The target was a VanZ-like domain-containing protein from Ignavibacteria.

Target sequence: MQLNLSLTRLFNLLNKKPFLYVHLPLILYWSFLFIMTSIPVEKLPKFFSTQDKLEHLIAYFVLGILLKMSFTFQRKYTFAKTNSLMLSLIVIYFYAFLDEIHQLFIPGRYCDFFDWIFDIIGGTAGVFLIYYLLRMKQVDKILH

Starting antibody Fv, with each chain numbered sequentially: VH: EVQLVESGGGLVQPGGSLRLSCAASGYTIDGYNLHWVRQAPGKGLEWIGGIGPDKDTKIFSPKFKGRFTISADTSKNTAYLQMNSLRAEDTAVYYCAREDPGGDFDYWGQGTLVTVSS VL: DIQMTQSPSSLSASVGDRVTITCRASSSDDDIRVHWYQQKPGKAPKLLIYSTSNLQSGVPSRFSGSRSGTDFTLTISSLQPEDFATYYCQQDYRPYTFGQGTKVEIK

A model of the two together, with the target as the first chain:
């Protein structure tokens, strides 16, 4: 009950000003993500041996969240809103593929199949988290 | 293109029953809340009730609780309004509407007329 | 339940006029949101404004919505011939209720 009330208020806030709370964060985050994958590896901090796989997982988890929210809360393209789950996954998988190709051109970076796998797992989890939370909020709203 | 099409309206005697259908196309109804709204001739909009994406969770305006039932068949992408013990004051155009996650009704059907008269 | 008291019930205006329609909520809860619909005779309602102030896709920018306290306002900045219709507000907070409607007629 307390979680559902907070969730309802969160989605209401996002829908109040979708550009400021959803689309702009996506644009800034996605640009940040691209910039970070363009930096040579020796300039990035290293704290533990599995850090790069965890970074891929978390980075794409956040991207999946923002992308699904952006399709859900925009109203210009009805097809994209209505099919937001599938389009979010398609965009995530395709961008993860392009991201691996992009890294071939960056000194000290290399194309790694397991990086792509962790991108896919993280992005899918983020997209489905929003899908599930939205269903919970929709059912809770019908209850009250 | 999202479309909702109501059907099943017509003339019914007082005390009778009628089932309205709302056929959806361009989206799947298990992704959205769906509502029934009616409008008596020359009158305003009146919310009847709604059904959640799980097709088990339902809410009704207190005015209609007990007489009207909402259901859905996801295999046919169709929602239903079962109306029982109809009265003359139930004469209205009945709309189905999709609820956007934002709480607004973004798509409406064309409506189907129900007339309750001897 | 939250009741929405819509005013005026009707108004007459000329093309080019600024028109203001108000819905007053029976509760002062900050979480109340109001949606606005336009309905022409024989037609289904059409969404204009969602979540108090956001313009729905495909709706002209002369339509706007706002809130002050318990009063929710729909404004048409310069009335056009196609805007003569009945307008409804709707809240979705507890659970769903419509205002009584405002008929906008040509003067």
């Amino acid at each position: 009950m307390q979680l559902n009330l907070s969730l309802t208020r969160l989605f209401n806030l996002l829908n109040k000003k979708p550009f400021l709370y959803v689309h702009l964060p996506l644009i800034l985050y996605w640009s940040f993500l691209f910039i970070m994958t363009s930096i040579p590896v020796e300039k990035l901090p290293k704290f533990f041996s599995t850090q790069d796989k965890l970074e891929h997982l978390i980075a794409y988890f956040v991207l999946g969240i923002l992308l699904k929210m952006s399709f859900t809360f925009q109203r210009k393209y009805t097809f994209a809103k209505t099919n937001s789950l599938m389009l979010s996954l398609i965009v995530i998988y395709f961008y993860a593929f392009l991201d691996e190709i992009h890294q071939l051109f960056i000194p000290g970076r290399y194309c790694d199949f397991f990086d792509w796998i962790f991108d896919i797992i993280g992005g899918t989890a983020g997209v489905f988290l929003i899908y599930y939370l939205l269903r919970m909020k929709q059912v809770d709203k019908i209850l009250h | 293109e999202v479309q909702l099409v109501e059907s099943g309206g017509g003339l019914v005697q007082p005390g009778g029953s009628l089932r309205l259908s709302c056929a959806a196309s361009g989206y799947t109804i298990d992704g959205y809340n769906l509502h029934w709204v009616r409008q008596a001739p020359g009158k305003g909009l009146e919310w009847i009730g709604g059904i959640g994406p799980d097709k088990d969770t339902k809410i009704f305006s207190p005015k209609f609780k007990g007489r009207f039932t909402i259901s859905a068949d996801t295999s046919k992408n169709t929602a239903y309004l079962q109306m029982n013990s109809l009265r003359a004051e139930d004469t209205a155009v009945y709309y189905c509407a999709r609820e956007d996650p934002g709480g607004d009704f973004d798509y409406w059907g064309q409506g189907t007329l129900v007339t309750v008269s001897s | 339940d939250i009741q929405m008291t819509q005013s005026p019930s009707s108004l007459s205006a000329s093309v080019g006029d600024r028109v203001t329609i108000t819905c007053r909520a029976s509760s002062s809860d900050d979480d109340i949101r109001v949606h606005w619909y336009q309905q022409k005779p024989g037609k289904a309602p059409k969404l204009l404004i969602y979540s108090t102030s956001n313009l729905q896709s495909g709706v002209p920018s002369r339509f706007s919505g706002s809130r002050s306290g318990t009063d929710f306002t729909l404004t048409i900045s310069s009335l056009q011939p196609e805007d003569f219709a009945t307008y409804y507000c709707q809240q979705d907070y507890r659970p769903y209720t419509f205002g009584q409607g405002t008929k906008v007629e040509i003067k």

All structures and binding outcomes here came from prediction, and none was measured.

## Variant 1: VH Thr57

In terms of predicted binding, VH threonine 57 to tryptophan was a large step backward from the starting design, which served as the template until a variant beat it. In CDR-H2, Thr57 had rested against the target's Val139, Ile142 and Leu143. With tryptophan, the antibody could not be placed reliably. Those helical residues are hydrophobic, but the large ring probably needed more room than they offered.

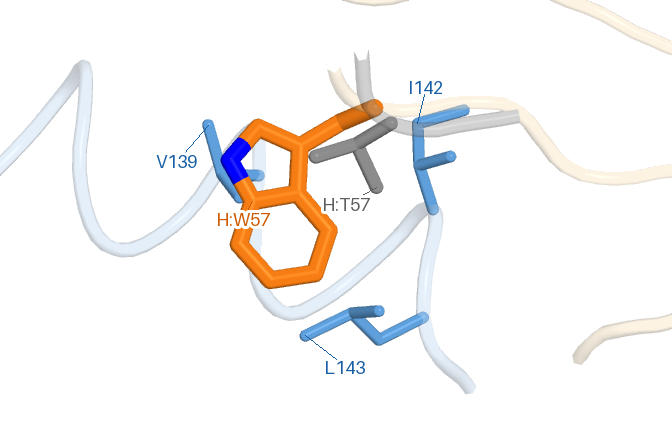
VH threonine 57 (gray) to tryptophan (orange), overlaid on the template's pose, with target Val139, Ile142 and Leu143 in blue. In every panel, a dashed line is a polar contact in that particular model; the text counts only contacts that most of the models share.

## Variant 2: VH Thr57, VL Arg33 and Tyr50

Following VH threonine 57 to leucine, VL arginine 33 to glutamate and VL tyrosine 50 to asparagine, the complex showed severely impaired predicted binding. The original residues had touched the target's Ile142 patch, Asn12 and Arg75, respectively. No dependable binding mode emerged, and the blame could not be assigned to any one edit.

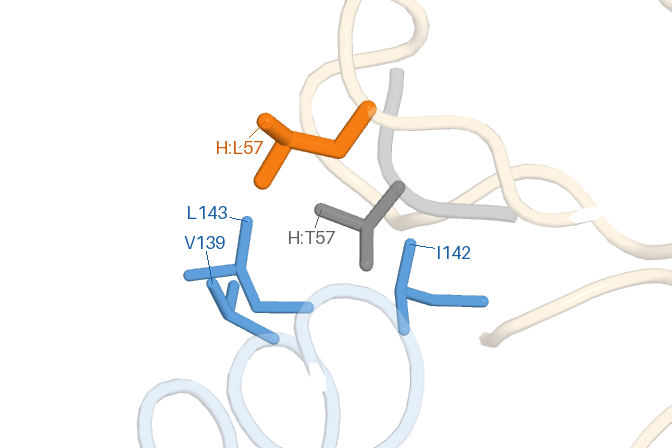
VH threonine 57 to leucine, beside target Val139, Ile142 and Leu143.

## Variant 3: VH Gly26

Relative to the template, a variant changing VH glycine 26 to lysine was predicted to bind about the same. This CDR-H1 position only grazed the target's Thr82 before and after, so the new charge probably sat too far out to matter. A backbone hydrogen bond appeared from VL Asp92 to target Lys141, without evident benefit.

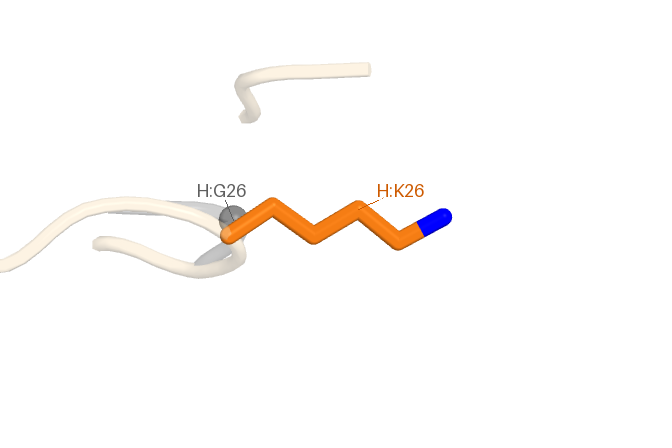
VH glycine 26 to lysine, with no target residue near enough to draw.

## Variant 4: VH Tyr32, Ile51 and Glu99

Given VH tyrosine 32 to proline, isoleucine 51 to serine and glutamate 99 to aspartate, the antibody was expected to bind far worse. Tyr32 and Ile51 had hardly met the target, whereas Glu99 had formed a salt bridge with its Lys141. The variant's placement was uncertain. A shorter acid might have missed that lysine, or the other edits might have disturbed the antibody's own structure.

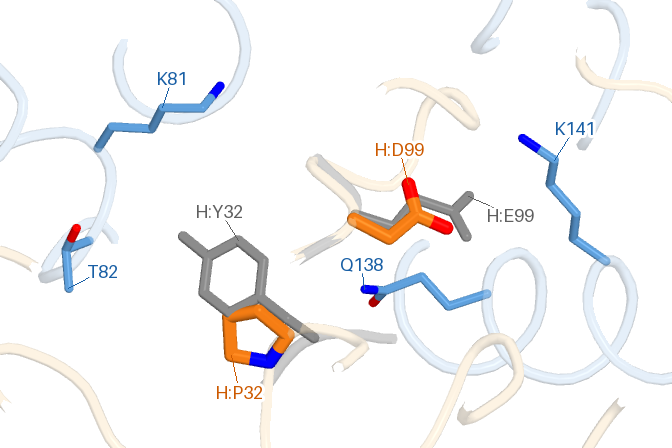
VH tyrosine 32 to proline and glutamate 99 to aspartate, overlaid on the template's pose, with target Lys81, Thr82, Gln138 and Lys141.

## Variant 5: VH Pro53

With VH proline 53 to asparagine applied, modelled binding was maintained. The CDR-H2 proline had nestled against the target's Arg135, Gln138 and Val139, while asparagine hydrogen-bonded to Gln138 instead. VH Gly31 lost its bond to that glutamine, and VH Pro101 came away from target Leu134. The exchange apparently evened out, and the edit was not kept.

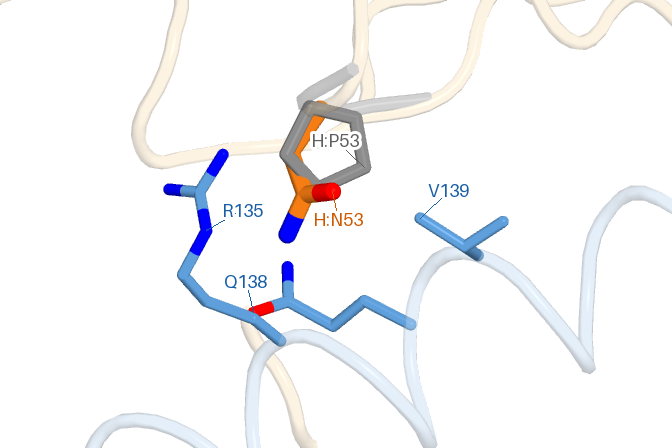
VH proline 53 to asparagine, with target Arg135, Gln138 and Val139.

## Variant 6: VH Glu99

When introduced into the template, VH glutamate 99 to threonine impaired predicted binding. The CDR-H3 salt bridge to target Lys141 vanished, and the short, neutral threonine merely brushed target Gln138. VL Asp92 and Tyr96 also stopped packing against the lysine. New contacts elsewhere did not compensate, suggesting that the acid helped hold Lys141 between the chains.

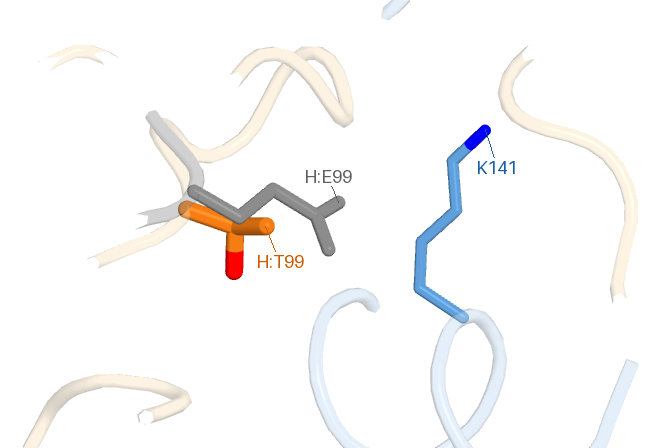
VH glutamate 99 to threonine, with target Lys141.

## Variant 7: VH Gly26 and Pro53, VL Asn54

For computed binding, changing VH glycine 26, VH proline 53 and VL asparagine 54 all to tyrosine was a major setback. Gly26 had been peripheral, but Pro53 had lain against the target helix and Asn54 had hydrogen-bonded to the backbone of target Lys16. Aromatic rings may have crowded those closer sites, though there was no trustworthy pose to confirm it.

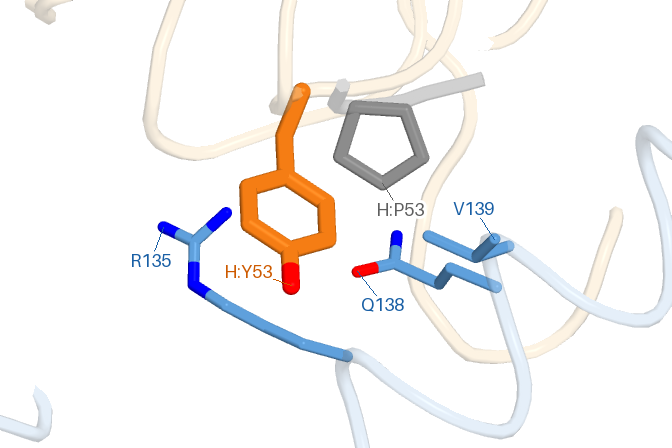
VH proline 53 to tyrosine, with target Arg135, Gln138 and Val139.

## Variant 8: VL Tyr50

Following VL tyrosine 50 to threonine, the modelled complex showed weaker binding. This framework tyrosine had leaned against target Arg75, which threonine scarcely reached. VH Asp100 and Asp104 also lost their salt bridges to the arginine, although VL Asn54 gained contact with it. The ring probably helped position Arg75 for its acidic partners.

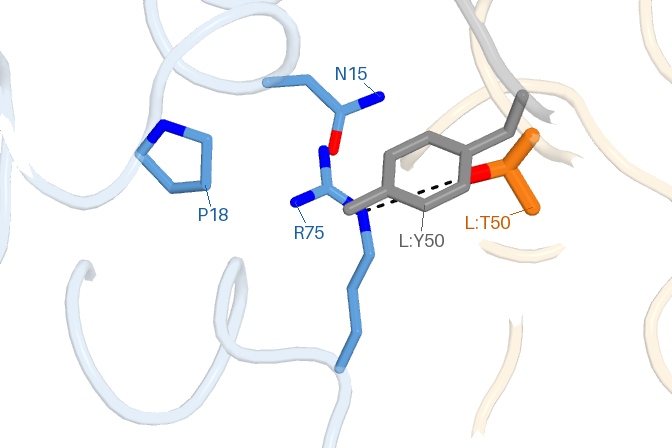
VL tyrosine 50 to threonine, with target Asn15, Pro18 and Arg75.

## Variant 9: VH Tyr107, VL Ser51 and Ser57

Compared with the template, the combination of VH tyrosine 107 to histidine, VL serine 51 to threonine and VL serine 57 to threonine was predicted to bind similarly. His107 largely gave up contact with target Thr78. In CDR-L2, Thr51 gained packing against target Lys16, while Thr57 kept the hydrogen bond to target Arg75's backbone but lost the packing there. These small shifts may have cancelled out.

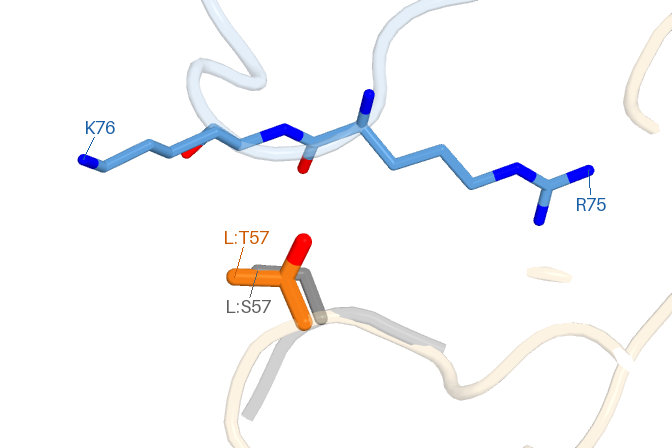
VL serine 57 to threonine, with target Arg75 and Lys76.

## Variant 10: VH Tyr32, Pro101 and Asp104

Once given VH tyrosine 32 to threonine, proline 101 to histidine and aspartate 104 to glutamate, the antibody was expected to bind much worse. In CDR-H3, Pro101 had touched target Leu134 and Asp104 had paired with target Arg75, while CDR-H1's Tyr32 had made only glancing contact. Without a convincing model of the new complex, the cause stayed unresolved.

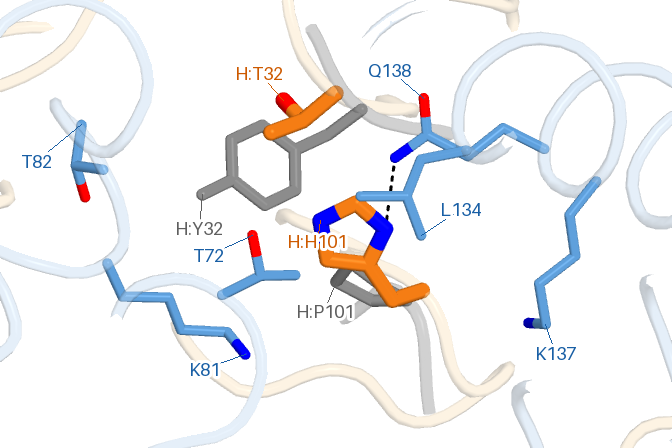
VH proline 101 to histidine and tyrosine 32 to threonine, with target Thr72, Lys81, Thr82, Leu134, Lys137 and Gln138.

## Variant 11: VH Pro101 and Tyr107, VL Arg33

With VH proline 101 to leucine, VH tyrosine 107 to glutamine and VL arginine 33 to leucine in place, predicted binding held steady. Leu101 preserved the backbone hydrogen bond to target Lys137 and packed against target Gln138 as well as Leu134. Gln107 let go of target Thr78, and Leu33 lost the hydrogen bond to target Asn12. Position 101 thus appeared to accept a larger aliphatic side chain.

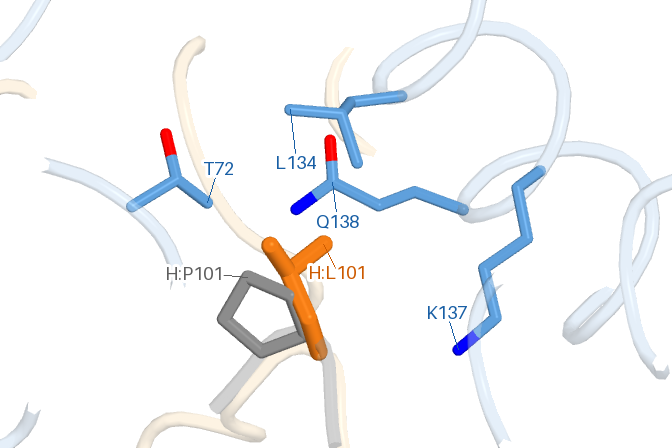
VH proline 101 to leucine, with target Thr72, Leu134, Lys137 and Gln138.

## Variant 12: VH Thr57

Introduced alone, VH threonine 57 to serine improved predicted binding, and this variant became the template. Serine, one methyl group smaller, still sat against target Ile142 and Leu143 but no longer against Val139. The contacts alone did not explain the gain. A tight space would fit both this result and the poor showing of the variants with tryptophan or leucine here.

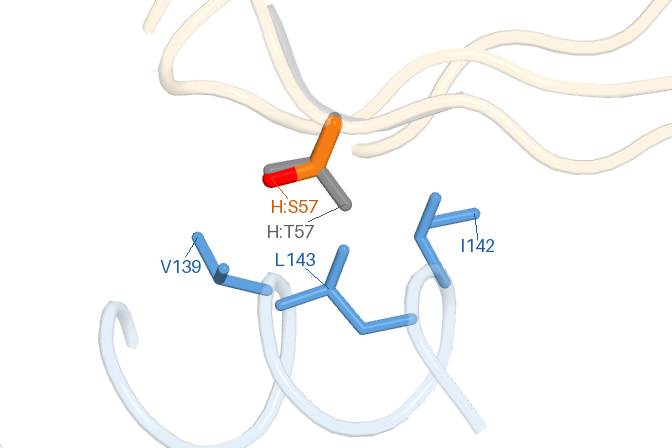
VH threonine 57 to serine, with target Val139, Ile142 and Leu143.

## Variant 13: VH Asn33 and Gly102, VL Asp92

In terms of modelled binding, VH asparagine 33 to aspartate, VH glycine 102 to alanine and VL aspartate 92 to leucine together fell far behind the new template. Asn33 had hydrogen-bonded to the backbone of target Gln138, Gly102 had skimmed target Asn15, and Asp92 had formed a salt bridge with target Lys141. The variant found no well-defined position. Losing that bridge was one plausible cause, but it was never tested alone.

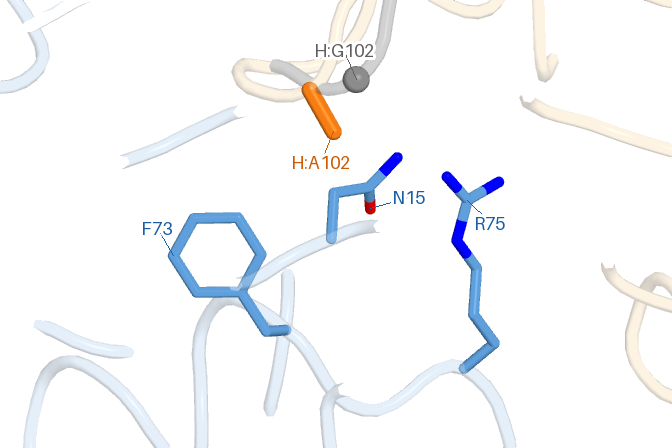
VH glycine 102 to alanine, overlaid on the template's pose, with target Asn15, Phe73 and Arg75.

## Variant 14: VH Gly31

After VH glycine 31 to asparagine, the complex showed greatly weakened predicted binding. This CDR-H1 position traded its backbone hydrogen bond to target Gln138 for a bond to target Tyr131. Despite some new contacts, VH Asp54, Pro101 and Asp104 lost their holds on the target's Val139, Leu134 and Arg75, respectively. Such scattered losses suggested that the whole interface had shifted.

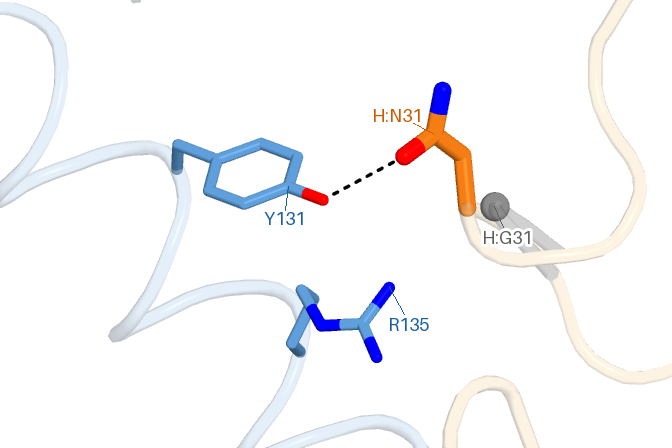
VH glycine 31 to asparagine, with target Tyr131 and Arg135.

## Variant 15: VH Tyr107

Relative to the template, the variant changing VH tyrosine 107 to methionine was expected to bind about equally well. The CDR-H3 tyrosine had packed against target Thr78 and hydrogen-bonded to it, whereas methionine found no lasting partner. VH Val2, Tyr27 and Arg98 picked up contacts with target Thr82, which may have offset the loss.

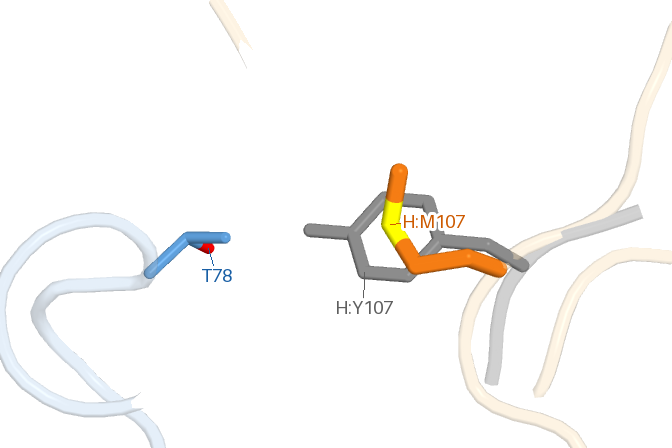
VH tyrosine 107 to methionine, with target Thr78.

## Variant 16: VH Gly31 and Pro101, VL Arg33

Given VH glycine 31 to asparagine, VH proline 101 to isoleucine and VL arginine 33 to glutamate, the antibody was predicted to bind better, and all three edits were kept. Ile101 retained the contacts with target Leu134 and Lys137 and extended its packing to Thr72 and Phe73. In CDR-L1, Arg33 had bonded to target Asn12 but sat near the like-charged Lys141; Glu33 instead formed a salt bridge with target Lys16. Asn31 this time preserved the backbone bond to target Gln138, and VL Ser51 gained a hydrogen bond to target Asn15.

Fuller hydrophobic packing and better charge matching were plausible reasons, though neither was isolated. Context seemed to matter, since Asn31 alone and Glu33 in variant 2 had both accompanied large predicted losses.

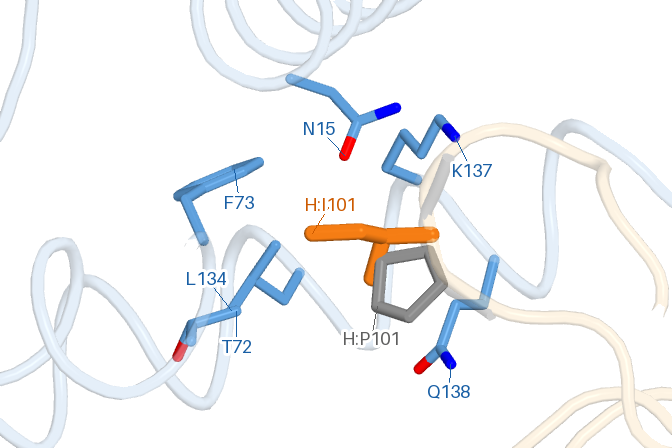
VH proline 101 to isoleucine, with target Asn15, Thr72, Phe73, Leu134, Lys137 and Gln138.

## The resulting design

Variant 16 was the best overall, with far better predicted binding than the start. It carried VH Ser57 from variant 12, plus VH Asn31, VH Ile101 and VL Glu33.

Final sequence: VH: EVQLVESGGGLVQPGGSLRLSCAASGYTIDNYNLHWVRQAPGKGLEWIGGIGPDKDSKIFSPKFKGRFTISADTSKNTAYLQMNSLRAEDTAVYYCAREDIGGDFDYWGQGTLVTVSS VL: DIQMTQSPSSLSASVGDRVTITCRASSSDDDIEVHWYQQKPGKAPKLLIYSTSNLQSGVPSRFSGSRSGTDFTLTISSLQPEDFATYYCQQDYRPYTFGQGTKVEIK

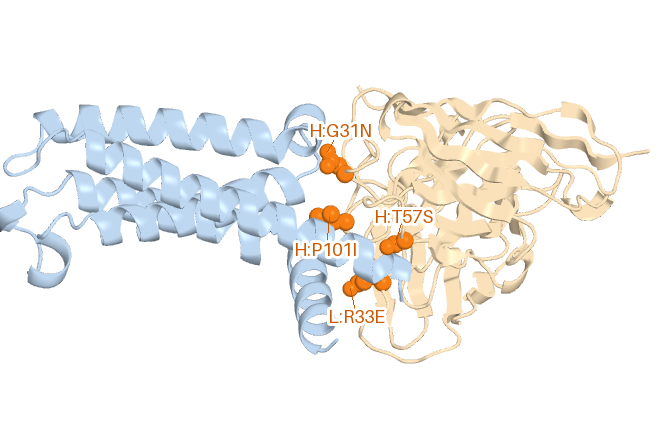
The whole final complex, with the target in pale blue, the antibody in pale orange and the side chains that differ from the start as orange spheres.

## What this target wanted

The predictions favored acids facing the target's basic residues: VH Glu99 and VL Asp92 at Lys141, VH Asp100 and Asp104 at Arg75, and, within the final combination, VL Glu33 at Lys16. Aromatic rings accompanied those pairs, with VL Tyr50 against target Arg75 and VL Tyr96 against target Lys141.

Along the target helix from Leu134 to Leu143, they favored a small side chain at VH 57 and accommodated a branched hydrophobic one at VH 101. VH Asn33, Pro53 and Ile59 lined the same helix, supported by backbone hydrogen bonds from CDR-H1. VH 26 and 107 appeared more peripheral, accepting lysine and methionine, respectively.

The predictions argued against bulk at VH 57, against trading the acid at VH 99 or the ring at VL 50 for threonine, and against introducing asparagine at VH 31 on its own.